# Minibinder substitutions against phytohormone-binding protein CSBP

The target is phytohormone-binding protein CSBP, from fabids.

Target sequence: MVKEFNTQTELSVRLEALWAVLSKDFITVVPKVLPHIVKDVQLIEGDGGVGTILIFNFLPEVSPSYQREEITEFDESSHEIGLQVIEGGYLSQGLSYYKTTFKLSEIEEDKTLVNVKISYDHDSDIEEKVTPTKTSQSTLMYLRRLERYLSNGSA

Starting minibinder: NYFKKVLNKAIAKAEKEMEKLIEEAEKAGKFDKDEVMFDIKEAFVLLLIKAQAKLSSPKDKEKFKAERSSAKKTFFGTANKKLEEIEKALQ

Predicted complex (target, then binder):
């Protein structure tokens, strides 16, 4: 019985710029904006569309040390991408299903709404740290780091 | 112990960076506790990884890693309490 958790954030960035990073350039960008968590991201199979398999390798003190993900949804016209954990990561921490779906919508030319849907399930009680309330906070921080990355660092 | 000296120096650097990050957030007039905490965690982790890399002995690296874990818990707890108090004061 898959459950859903929804949250959102507004970022002061152009939609297409955020979409390019979030959906395509993240392999090189994620380690740059989360250097204290992610060592690297490796493309294992696929060309970036649905069915693409990736490994997120984490720093040694992060446990578990990796998370294999599959792109399960990718729609350029609606600016929607879904990534499902298929091995390691949250699946090693008591979750039986975990997928994050991002959908981008333009609020203004330089302001984008990001809807984040977490689809999850578990057979037993899970610790607070892997509840969607907690894991979505990490996802939102990642999005804010992308905002910072895109803003050219002026401030 | 050389590894402990290296560890304590790295922690001192992380404390200075935390104070800088807090001061910058307060001066900016937009205090987001979660964002500042995320930046503080990054500074701590990167500084200590950098410091650990200076050790050549596998035994020293292991001792450093164990002490780092305890220091991280204390540092993050202290930082969180400080940020909570600042957030409350700004309400």

All structures and outcomes here are computed predictions, untested by experiment.

## Design 1: D32N, F38M, V45A

In the D32N/F38M/V45A variant, the binder's predicted hold on the target is far weaker. In the parent, loop residue D32 forms a salt bridge with target R144. On helix 2, F38 packs against target L34, H36, I37, M141 and R145, and V45 against H36. Losing a charge and nonpolar bulk together may explain why no reliable complex emerges.

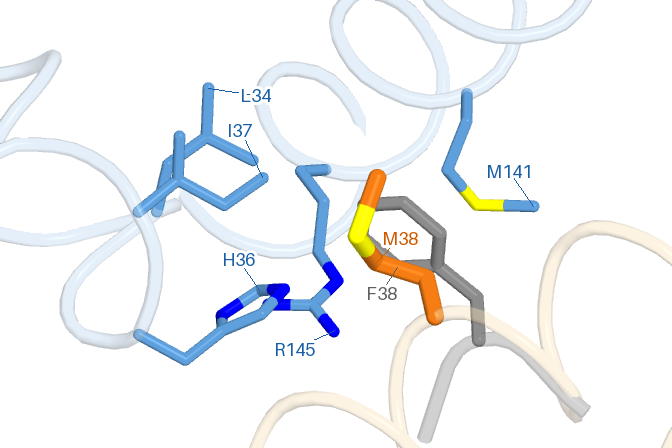
F38M, with the old side chain gray, the new one orange, and target L34, H36, I37, M141 and R145 blue. In every panel, a dashed line is a polar contact in that particular model; the description keeps to bonds found in a majority of the models.

## Design 2: E35V, I49K

Predicted affinity for the E35V/I49K variant goes down sharply. Valine cannot keep the salt bridge from E35, on helix 2, to target R148, and lysine puts a charge where I49 grazes target L59. Either could contribute, but the variant's placement is uncertain.

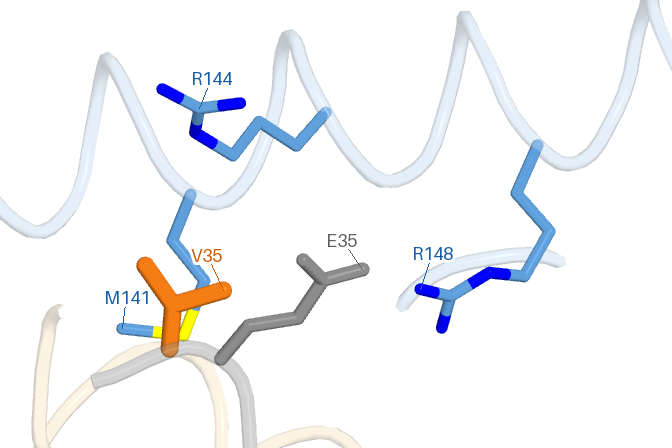
E35V beside target M141, R144 and R148.

## Design 3: E35D, K65L, S70K

In the modelled complex, E35D/K65L/S70K is an affinity-enhancing change. The shorter D35 moves its salt bridge from target R148 to R145 and adds a backbone hydrogen bond there. On helix 3, L65 rests against target P60, whereas lysine had no stable partner. Position 70 makes no lasting contact either way, and binder F38 loses target I37. The gain plausibly comes from D35, L65 or both. This design becomes the parent.

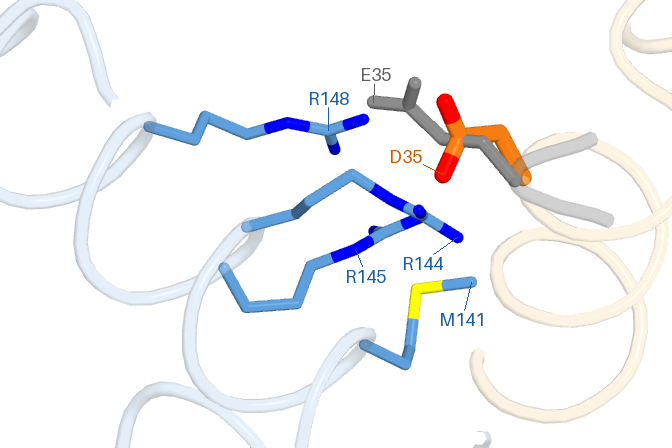
E35D with target M141, R144, R145 and R148.

## Design 4: F38K, D39Y, I49F

The computed effect of F38K/D39Y/I49F on binding is strongly unfavorable, and no binding mode is well defined. On helix 2, the parent's D39 pairs with target R145 and R148. Removing that acid while replacing F38 with a cation probably suits this arginine-rich helix poorly. I49F enlarges a side chain at the rim.

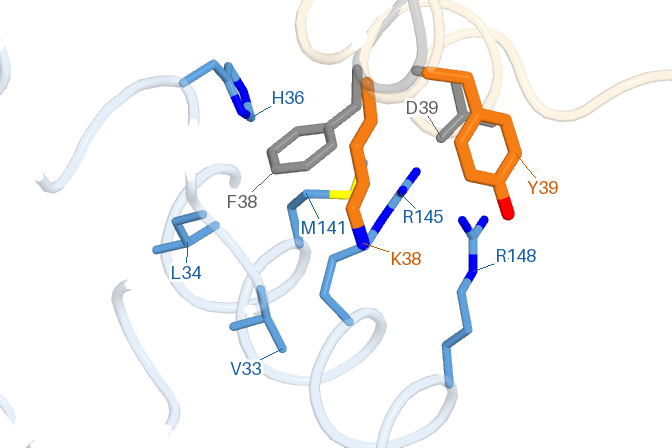
F38K and D39Y overlaid on the parent's pose, near target H36, M141, R145 and R148.

## Design 5: F38S, K72Y

In silico, F38S/K72Y should lower affinity for the target. S38 loses the ring's packing on target L34 but keeps M141 and hydrogen bonds to H36 and R145. Y72, on helix 3, lies against target E61, and binder K41 gains contact with H36. Binder D35 trades its bonds to target R145 for packing on R144. The losses may outweigh the gains in this parent.

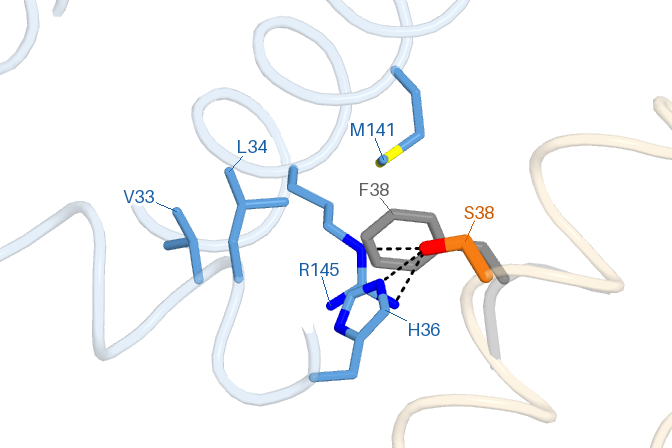
F38S among target V33, L34, H36, M141 and R145.

## Design 6: K41M, I49R

With K41M and I49R in place, the target is predicted to be engaged far worse than by the parent. On helix 2, K41 only brushes target H36, as I49 does L59. Such light contacts do not explain why the variant fails to dock convincingly.

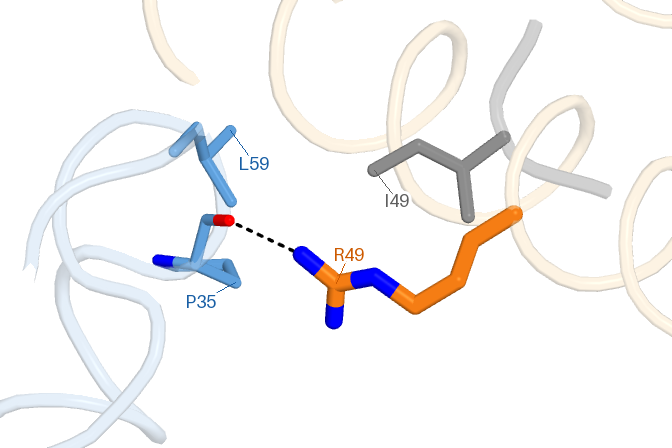
I49R near target P35 and L59.

## Design 7: F38Y, K41Y

In the F38Y/K41Y variant, the binder's modelled hold is much weaker. Both positions face target H36, so an added hydroxyl and another ring may crowd that loop, though there is no dependable structure to confirm it.

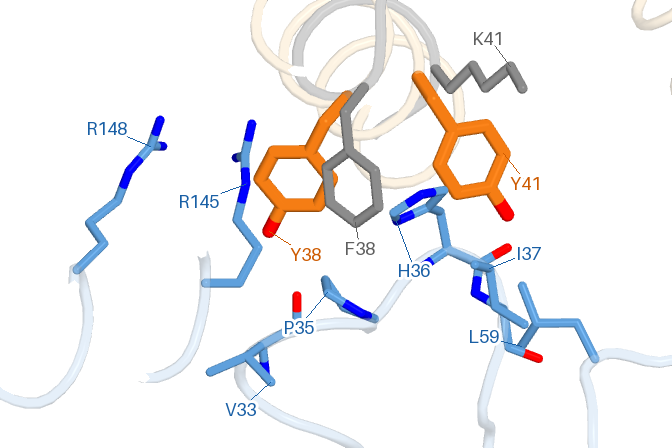
F38Y and K41Y overlaid on the parent's pose, near target P35, H36, I37 and R145.

## Design 8: F38Y, D39S, V45S

Predicted affinity for F38Y/D39S/V45S drops steeply, leaving the binder's position unresolved. Serine can reproduce neither the salt bridges from D39 to target R145 and R148 nor the nonpolar surface V45 offers target H36. The effect of F38Y cannot be separated from these losses.

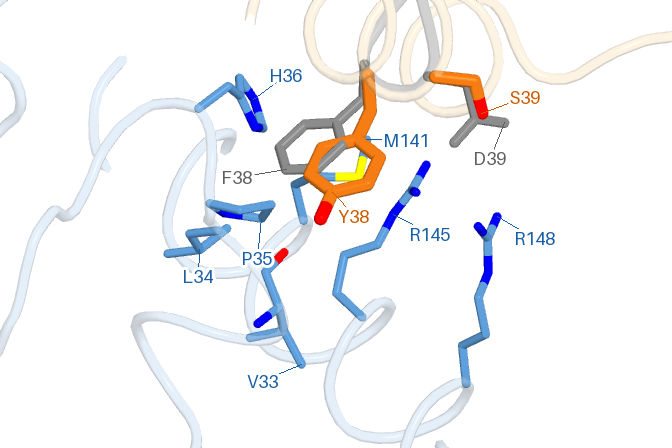
F38Y and D39S overlaid on the parent's pose, near target H36, M141, R145 and R148.

## Design 9: D35H, K41M, E42D

For the computed complex, D35H/K41M/E42D is an affinity-reducing change. H35 gives up the aspartate's bonds to target R145, instead touching M141 and hydrogen bonding to R144. M41 packs against target H36, and F38 regains I37. D42 keeps target P35, swaps packing on H36 for a hydrogen bond and pairs with R145. These gains may not repay the lost acid at 35.

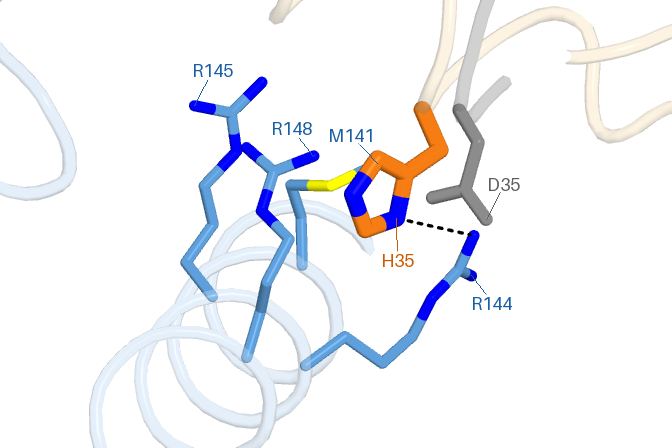
D35H facing target M141, R144, R145 and R148.

## Design 10: D39P, K41D, S69N

The expected effect of D39P/K41D/S69N on binding is very unfavorable, with no trustworthy complex. Proline removes the salt bridges to target R145 and R148 and may distort helix 2. Binder K41 and S69 only skim target H36 and E61 respectively, making D39P the likeliest cause, though it is not isolated.

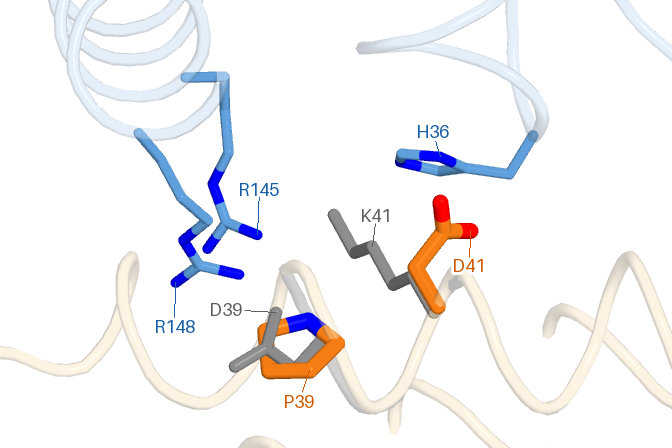
D39P and K41D overlaid on the parent's pose, with target H36, R145 and R148.

## Design 11: E42Q, L65K, K70S

In silico, E42Q/L65K/K70S should lower affinity greatly. Helix 3 reverts to its starting sequence, losing the leucine against target P60. E42, which lies on target P35 and H36, becomes neutral near R145. Either loss could account for the lack of a settled binding mode.

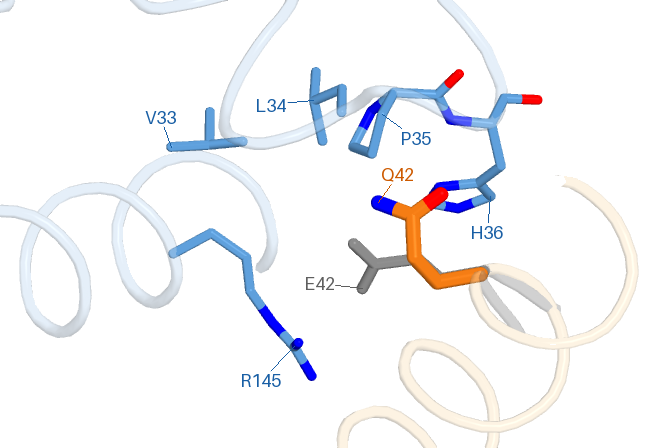
E42Q overlaid on the parent's pose, near target P35, H36 and R145.

## Design 12: D34L, K41M, K72Y

With D34L, K41M and K72Y in place, predicted engagement is better than the parent's. Each turns a glancing contact into packing. Binder L34, on helix 2, meets target Q137 and M141, while M41 meets H36. Y72 lies on target E61 and hydrogen bonds to the H36 backbone. Binder D35, F38 and V45 gain target M141, I37 and L59 respectively, although E42 leaves H36. Replacing marginal charges with more hydrophobic side chains probably improves the fit. This design becomes the parent.

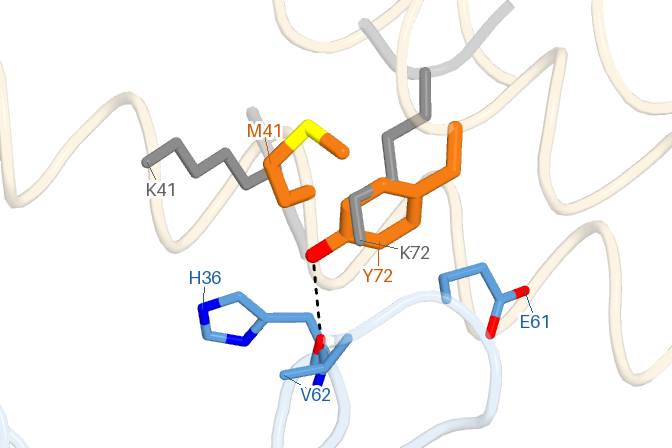
K72Y and K41M around target H36, E61 and V62.

## Design 13: D35W, D39Y, E42H

In the D35W/D39Y/E42H variant, the computed hold is far weaker. All the replaced acids form salt bridges with target R145, and D35 and D39 also reach R148. Bulky rings cannot supply that charge, which likely explains why no clear complex forms.

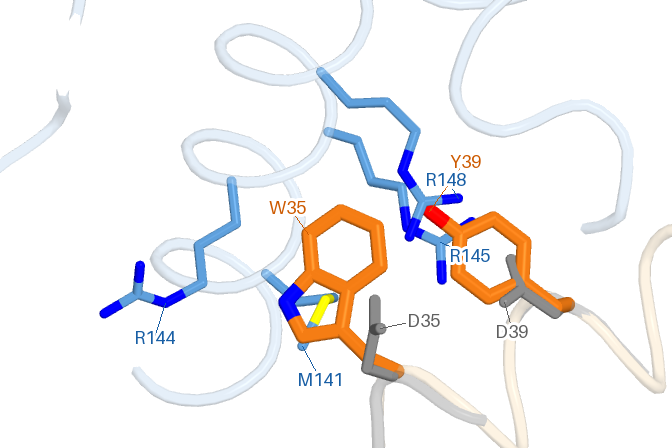
D35W and D39Y overlaid on the parent's pose, with target M141, R144, R145 and R148.

## Design 14: L34I, D35E, R68M

Predicted affinity for L34I/D35E/R68M goes down markedly, and the docking is uncertain. R68M removes the salt bridge from helix 3 to target E61. Isoleucine's branching and glutamate's extra length may also upset the fit against target Q137, M141 and R145.

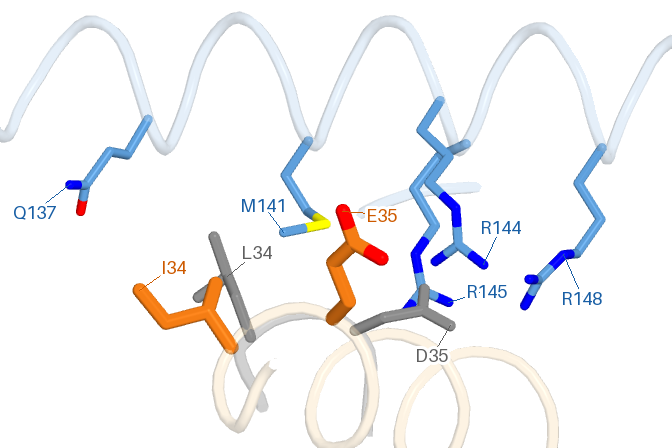
D35E and L34I beside target Q137, M141, R144, R145 and R148.

## Design 15: F38S, I49R

In the modelled complex, F38S/I49R is an affinity-enhancing change. S38 loses target L34 and I37, keeps H36 and M141, and makes a backbone hydrogen bond to R145. R49 just reaches target P35 and L59, where isoleucine had no stable contact. Binder D35 leaves target M141 and R145 to pair with R144, and binder S69 gains packing and a hydrogen bond with E61. Both substitutions appear earlier in poorer designs, so their value seems to depend on the surrounding sequence. Both are kept.

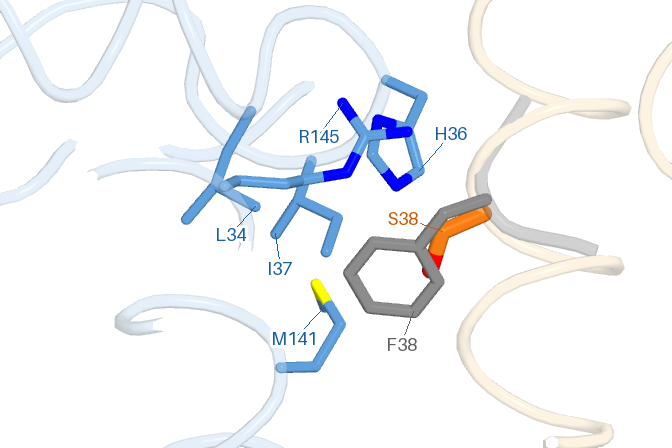
F38S among target L34, H36, I37, M141 and R145.

## The resulting binder

Design 15 is the best overall, predicted to bind far better than the start, with a confidently modelled interface. It carries D34L, E35D, F38S, K41M, I49R, K65L, S70K and K72Y.

Final sequence: NYFKKVLNKAIAKAEKEMEKLIEEAEKAGKFDKLDVMSDIMEAFVLLLRKAQAKLSSPKDKEKFLAERSKAYKTFFGTANKKLEEIEKALQ

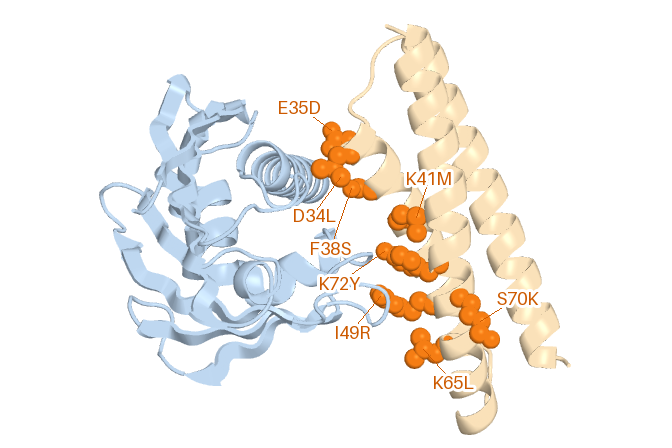
The final complex, with the target pale blue, the binder pale orange and substituted side chains as orange spheres.

## What the predictions favor

The predictions favor acids at binder positions 32, 35, 39 and 42, facing target R144, R145 and R148. Nonpolar side chains flank them: binder L34 against target M141, M41 and V45 against H36, and L46 against P35. On helix 3, a cation at 68, a small hydrogen-bond donor at 69 and tyrosine at 72 surround target E61. Position 38 accepts phenylalanine or, in a suitable background, serine.

The changes to avoid are removing the acids, especially D39, shrinking V45, placing tyrosine or lysine at 38, and neutralizing R68. Each is tested only alongside other substitutions, so these cautions remain inferences.